The binder covered a patch of an RES domain-containing protein from a Bacteroidota bacterium, where a hydrophobic pocket lay among exposed aromatic rings, charged side chains and polar loops.

The target sequence was: MFLYRIAQCKFLKDLSGYGAEKFGGRWNTKGVPAIYFSSSLSLSTLELLVNSTENSLIKDICYIKIEIPDNYKLKIFEKKELPNTWNQYPYSTETVEAGTKILNDKKYGGLKIPSAVLPIESYPEEFNIILNPLYEEFKHVKIYTSDKYNPDKRLI

The starting design, a 66-residue minibinder, was: GPDFSALTEAFLQHAFNMDGPILDNAADFLREMREEGATEEEIQEFLSYFSESEIEKMERYIEENQ

The two are predicted to dock like this:
Amino acid sequence: MFLYRIAQCKFLKDLSGYGAEKFGGRWNTKGVPAIYFSSSLSLSTLELLVNSTENSLIKDICYIKIEIPDNYKLKIFEKKELPNTWNQYPYSTETVEAGTKILNDKKYGGLKIPSAVLPIESYPEEFNIILNPLYEEFKHVKIYTSDKYNPDKRLI
Amino acid sequence: GPDFSALTEAFLQHAFNMDGPILDNAADFLREMREEGATEEEIQEFLSYFSESEIEKMERYIEENQ
């Protein structure tokens, strides 16, 4: 399957998960490396826009499209398994703990969850995937394409 | 002490995947840099990625969330 991520072009191909390790995120605690991907470039763009209005960091962005095998070991969260606060803003400790548990479990290479910026009814057709770069099979992840990203001016 | 140049790069790598407004997250990191003894050179390296008006918003955020 194909997954998408937007980043500044300088860091686009850095798949170490170091940023998430240092700053944490909705689904990972500080100290746990993680890389956040979306099911589409459109969803990646929405997640960029909800937190980024015309600011200096969006001037030099790129997108990456990666491929993971269809049999990649993912914990797929069902709607019933989601913490009640899964889409809360600011994010709660419940999603941080739930994601961290999976990222620390060597049986899994990552997790599949809904996006907090979309209605739950869009899941599982639209989703985010958070990958553990320390998972043994992560070495088989392929960069399928990457390029400069110039979003439509009406979006920024 | 912490390597704030490396942490600046980590912030920029992850900025679009952190929850919340980027300038609020940047302000939180700036506060942490100051609390943990970052040098003026390290602070100016981080701030060089933002405009003067963005820096003013970050400073106001820090002041309001003390």

The binder's first helix lay across target F11, Y18 and F23. The following loop set binder F16 into the pocket, among target A7, L48, L57, I58 and I61, and ran on toward target N51, Y89 and Y91. The fourth helix met the target loop around S56. All structures and binding changes here are a model's predictions, not measurements. Each candidate carried replacements chosen by a script and was compared with its parent, the best design up to that point.

The first candidate combined L12F, at a first-helix leucine touching target F11 and L57, with F16W in the pocket. It was strongly disfavored by the calculation. Binder F12 only grazed the target, and W16 kept target I6, A7 and L48 but lost L57, I58 and I61, suggesting that the two larger rings fitted poorly together.

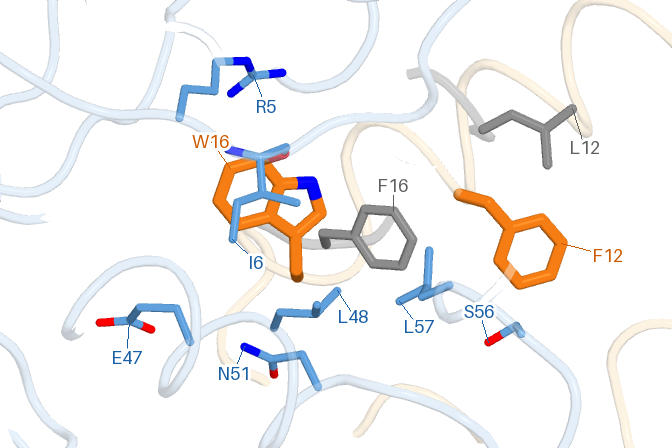
F16W and L12F near target I6, L48 and L57, with old side chains gray, new ones orange and target residues blue. Throughout, dashed lines are the polar contacts of just the one model drawn; the text follows the consensus of the predictions, so the two can differ.

Q13E changed a first-helix glutamine hydrogen-bonded to target D14 and G19, while N17Y changed a loop asparagine bonded to target R5. The pair ranked higher and became the parent. Binder E13 formed a salt bridge with target R5, and Y17 lay against R5 and Y36 while bonding to the backbone of target I6. Either the charge pairing or the tyrosine's contacts could explain the gain.

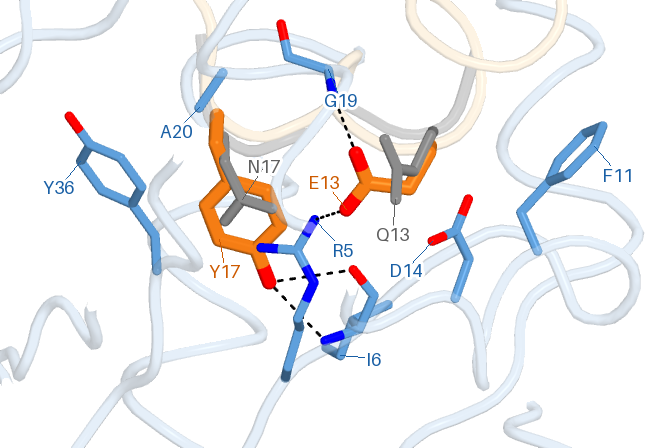
Q13E and N17Y with target R5, I6, D14 and Y36.

L12M returned to the leucine beside target F11 and L57, together with S51D at a loop serine that skimmed target S56. The replacements were predicted to be harmless, but brought no gain and were not kept. Methionine, flexible and similarly hydrophobic, preserved both leucine contacts, while D51 added a backbone hydrogen bond to target S56.

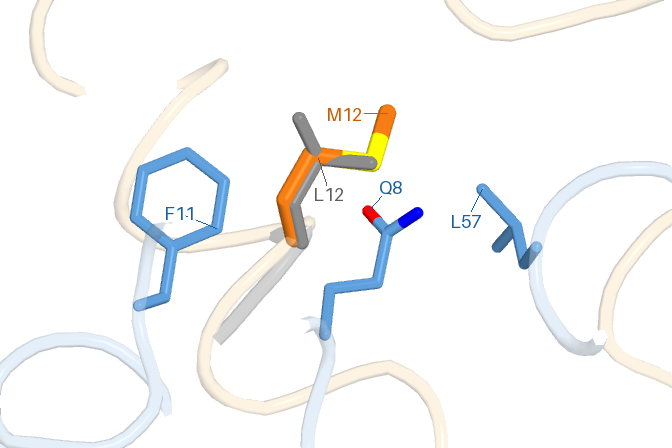
L12M beside target Q8, F11 and L57.

The same two positions received L12F and S51N, along with E54Q at the fourth-helix glutamate that hydrogen-bonded to target S56. This candidate was less likely to bind, by the model. Binder F12 reached target Q8 and I58, but both it and F16 lost target L57, and Q54 lacked the serine bond. Either loss may have mattered.

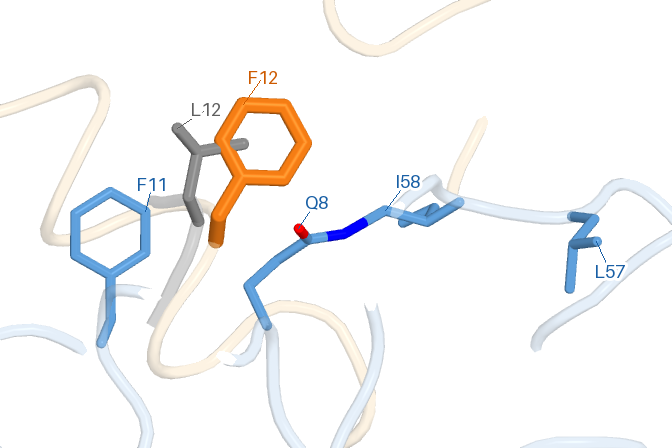
L12F among target Q8, F11, L57 and I58.

E13I replaced the glutamate paired with target R5, and F16Y added a hydroxyl to the pocket ring. The result ranked lower. Isoleucine could form neither the salt bridge nor the side-chain bond to target G19. Y16 bonded to the backbone of target L57 but lost I58 and I61, probably a poor exchange in a nonpolar site.

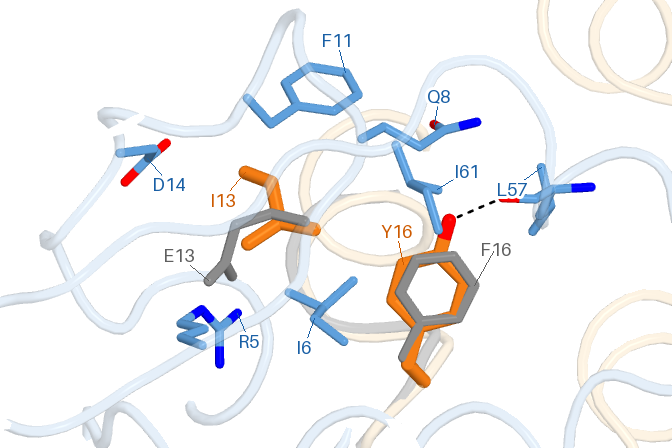
F16Y and E13I with target R5, D14, L57 and I61.

In the second helix, L23E altered a residue with no lasting target contact, and F29Y a ring resting on target F23. The calculation showed no clear preference, and the parent stayed. Y29 retained its contact and E23 only brushed target E54 and N55, so both positions apparently had room for a polar group.

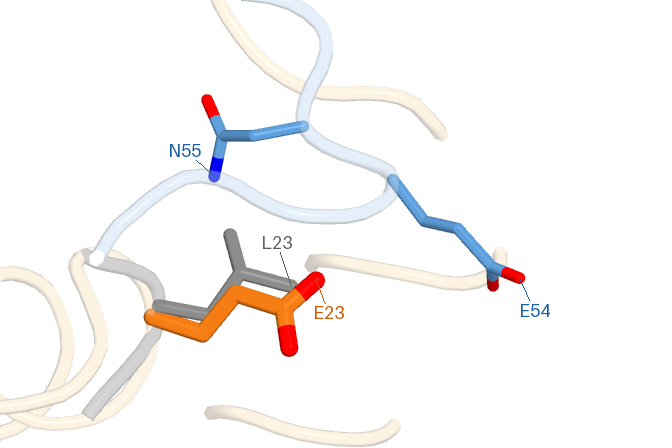
L23E near target E54 and N55.

E9D and E54D shortened glutamates touching target F11 and S56, respectively. With them came H14L, at a first-helix histidine that met target G19, A20 and Y36 and bonded to the G24 backbone. The set was predicted to be harmful. Both aspartates kept their partners, whereas L14 lost target Y36 and the G24 bond, making the histidine's removal the likeliest cause.

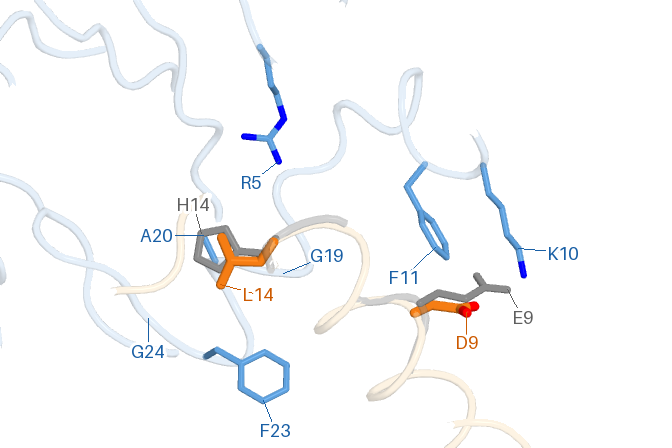
H14L and E9D with target F11, G19, A20 and G24.

F16M removed the pocket ring, and M18E put a charge on a loop residue lying against target F23. This candidate ranked far lower. The binder shifted on the target, M16 missed target L57, I58 and I61, and E18 made only glancing contacts. Weakening two neighboring hydrophobic anchors probably unseated the loop.

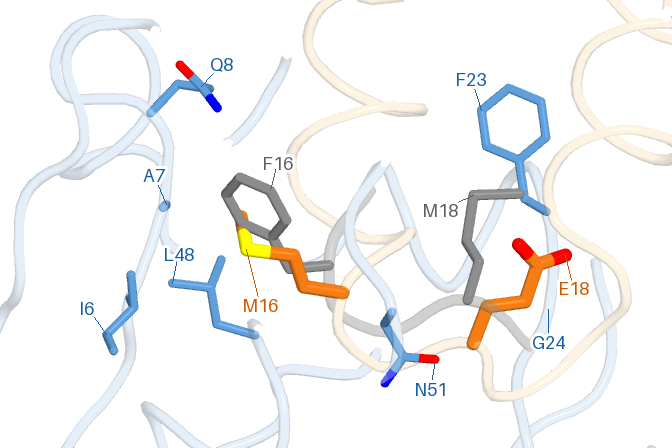
F16M and M18E near target A7, F23, L48 and N51.

L12T and F16L placed smaller side chains at two positions touching target L57, while Y49D changed a third-helix tyrosine at the fringe of the interface. The calculation disfavored the combination. T12 kept only target F11, and L16 kept only L48 and I58 of the pocket. Although D49 reached target L57, a carboxylate was presumably no substitute for the lost nonpolar surface.

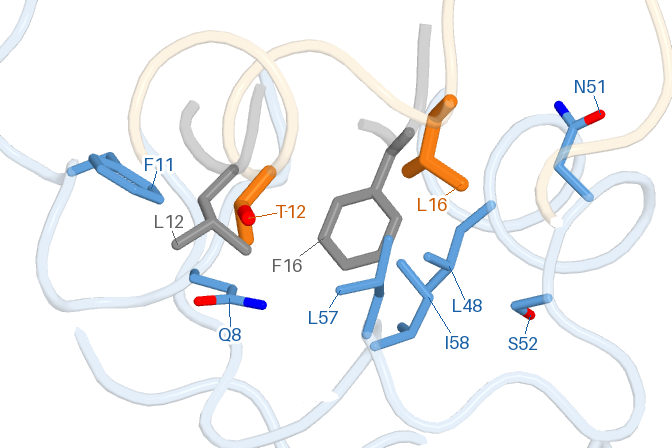
F16L and L12T with target F11, L48, L57 and I58.

F11L changed a first-helix ring against target F23, and Y17F removed the hydroxyl from the tyrosine bonded to target I6. Binding became less likely, by the model. L11 still touched target F23, and F17 added target F37 and E47 but lost the hydrogen bond. That hinted at a need for polarity at position 17, although the smaller L11 may have contributed.

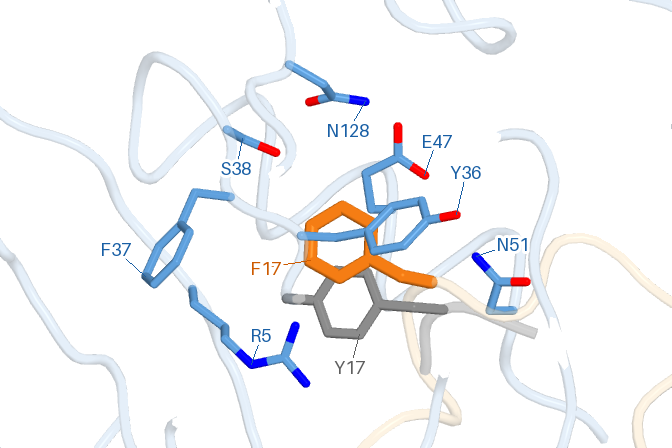
Y17F among target R5, Y36, F37 and E47.

L23G introduced glycine at a second-helix site without a stable target partner, and E54M replaced the glutamate bonded to target S56. Together they ranked lower. M54 lay against target L57 and gave up the bond, while G23 remained out of contact. The missing bond, or glycine's tendency to loosen a helix, could have been responsible.

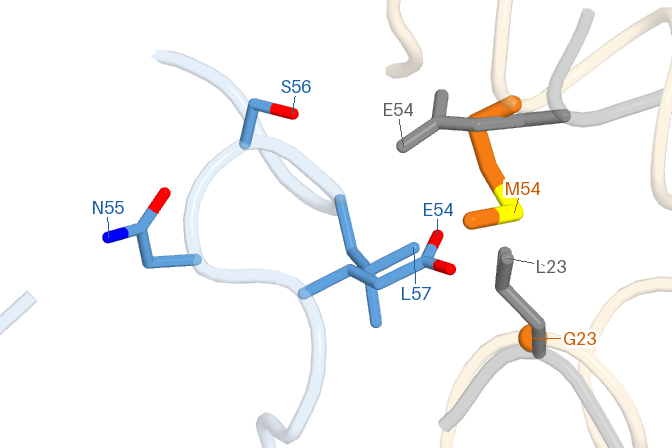
E54M and L23G near target E54, N55, S56 and L57.

M18F put a ring in place of the methionine on target F23, and E54Q neutralized the binder's partner for target S56. The pair was predicted to be very harmful. F18 still met target F23, and Q54 traded its hydrogen bond for contact with target E54. These modest changes did not explain so large a drop.

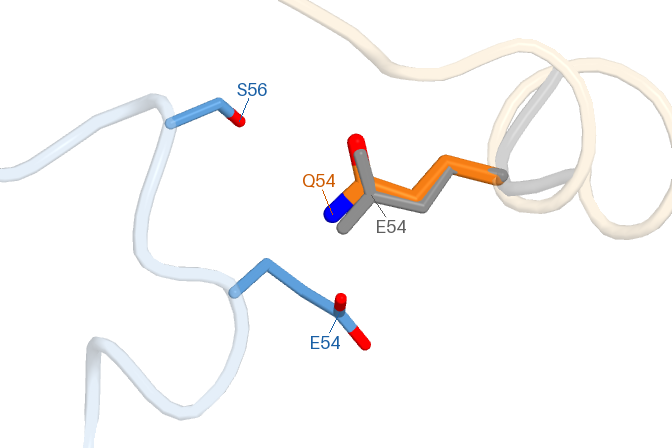
E54Q beside target E54 and S56, with the old binder laid onto the new pose.

Within the first helix, F11P replaced a ring contacting target F23, and E13Q took away the charge facing target R5. This candidate was far less likely to bind, by the model. P11 kept its contact, but the binder moved, Q13 scarcely reached the target, and F16 lost much of the pocket. Proline, which lacks a backbone amide hydrogen, probably distorted the helix and compounded the loss of the salt bridge.

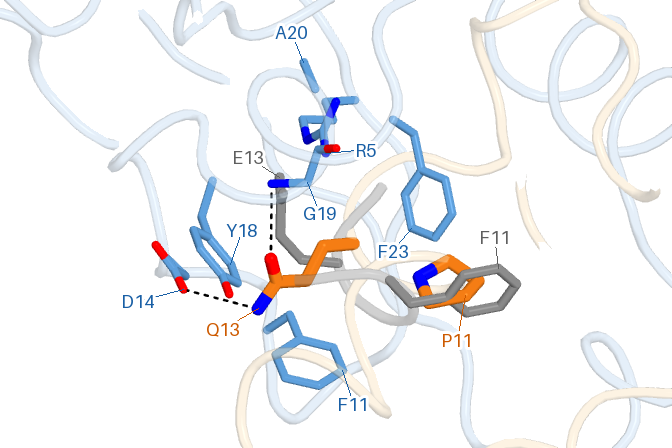
E13Q and F11P with target R5, F11, G19 and F23.

F16E brought a charge to the pocket position, accompanied by L7I, beside target K22, and I22V, beside target N51, S52 and L57. The calculation heavily disfavored them. I7 added target F23, V22 kept only L57, and E16 touched only target L48 and N51. The cost of burying a carboxylate among hydrophobic residues seemed the main problem.

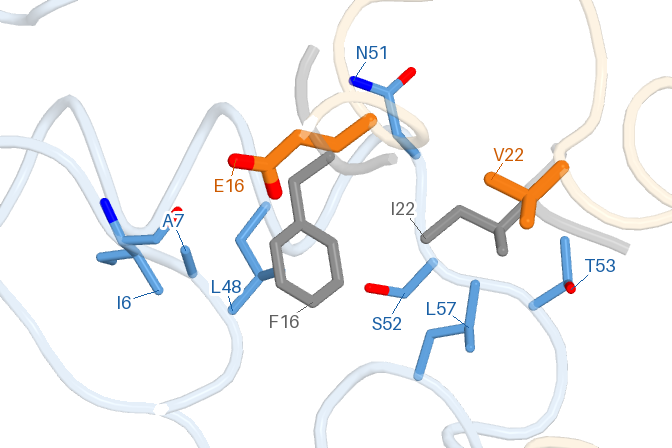
F16E and I22V near target L48, N51, S52 and L57.

E13Q, at the salt bridge to target R5, was next paired with F16W in the pocket. The candidate ranked below the parent. Q13 bonded to target D14 but lost the bridge, while W16 kept most pocket contacts and bonded to target N51 and S52. The extra hydrogen bonds apparently did not offset the lost charge or the altered fit.

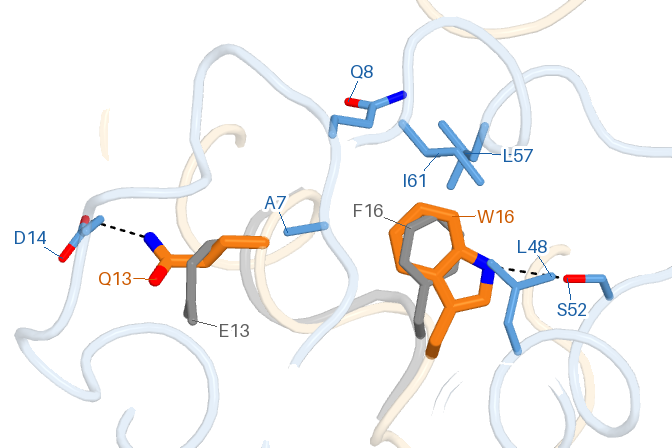
F16W and E13Q with target D14, L48, S52 and I61.

F11Y and F29I changed two binder rings resting on target F23, and E54P changed the residue bonded to target S56. The three were predicted to be severely harmful. Y11 and I29 both stayed on target F23, but P54 lost the bond and may have disrupted the fourth helix. Poorer packing by the other two could not be excluded.

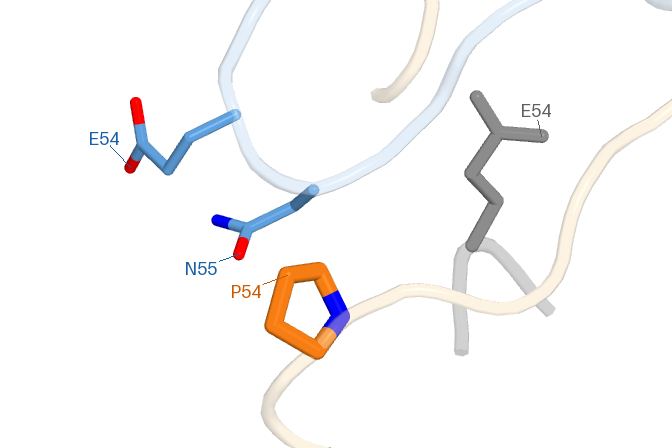
E54P near target E54 and N55, with the old binder laid onto the new pose.

A10G trimmed a first-helix alanine touching target Y18, and Y17S replaced the tyrosine that met target R5, I6 and Y36. The calculation favored this candidate, which became the parent. S17 hydrogen-bonded to target R5 and still touched Y36. G10 made little contact, but binder A6 reached target Y18 and F16 regained target I6. Smaller side chains may have let the binder settle differently, though neither replacement was tested alone.

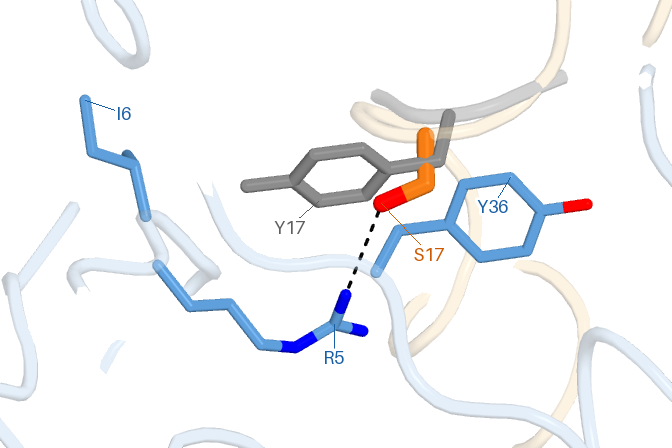
Y17S beside target R5, I6 and Y36.

L12F, E13A and H14N changed consecutive helix residues whose partners included target L57, R5 and G24, respectively. The result ranked far below the new parent. F12 preserved the leucine's contacts, but A13 kept only its backbone bond to target R5, and N14 lost target Y36 and G24. Removing two adjacent polar anchors was the probable cause.

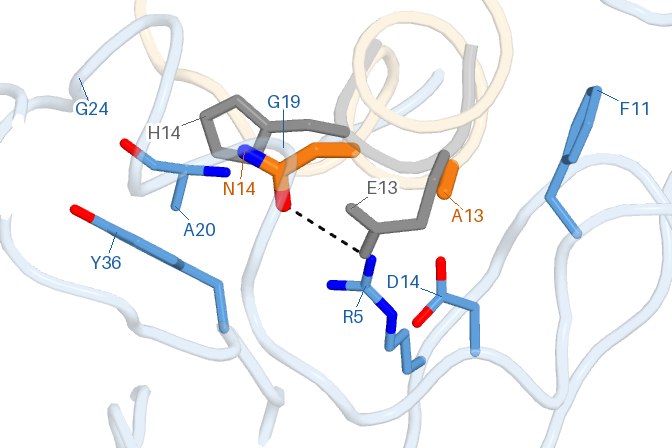
H14N and E13A with target R5, G19, G24 and Y36.

A6E altered the alanine on target Y18, L12M the leucine on target F11 and L57, and G20L a loop glycine whose backbone bonded to target N51. The set was predicted to be helpful and was carried forward. E6 hydrogen-bonded to target Y18, M12 kept target F11, and L20 lay against target Y91 with a backbone bond to Y89. Engaging these tyrosines plausibly outweighed the lost contacts, although the contributions could not be separated.

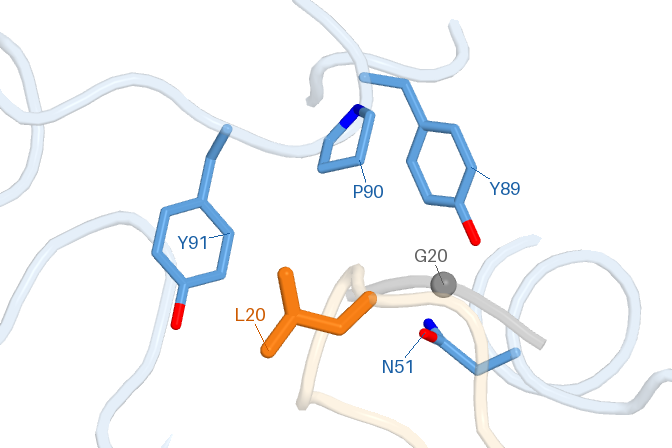
G20L with target N51, Y89, P90 and Y91.

That candidate was the best overall and ranked far higher than the starting design. It carried A6E, A10G, L12M, Q13E, N17S and G20L, giving the sequence: GPDFSELTEGFMEHAFSMDLPILDNAADFLREMREEGATEEEIQEFLSYFSESEIEKMERYIEENQ

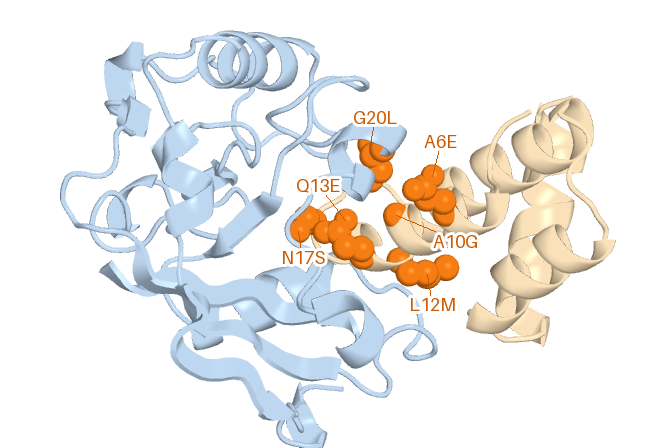
The final complex, with the target pale blue, the binder pale orange and side chains that differ from the start as orange spheres.

The predictions favored a binder that filled the hydrophobic pocket and secured its polar rim, though every lesson came from replacements made in groups. At binder position 16 they favored phenylalanine, since every candidate with a larger, smaller or more polar residue there ranked lower. Beside it they favored glutamate at 13, to pair with target R5, and histidine at 14, to reach target G24 and Y36. Position 17 suited a hydrogen-bonding side chain, with serine in the best design, and position 12 suited leucine or methionine.

Farther out, the calculation favored keeping binder F11, M18 and an aromatic residue at 29 around target F23, and binder E54 against target S56. Glutamate at 6 and leucine at 20, both facing target tyrosines, accompanied a predicted gain. The changes to avoid, by the model, were charge at binder positions 16 and 18, phenylalanine at 12, proline in the contacting helices, and loss of the polar anchors at 13, 14 and 54.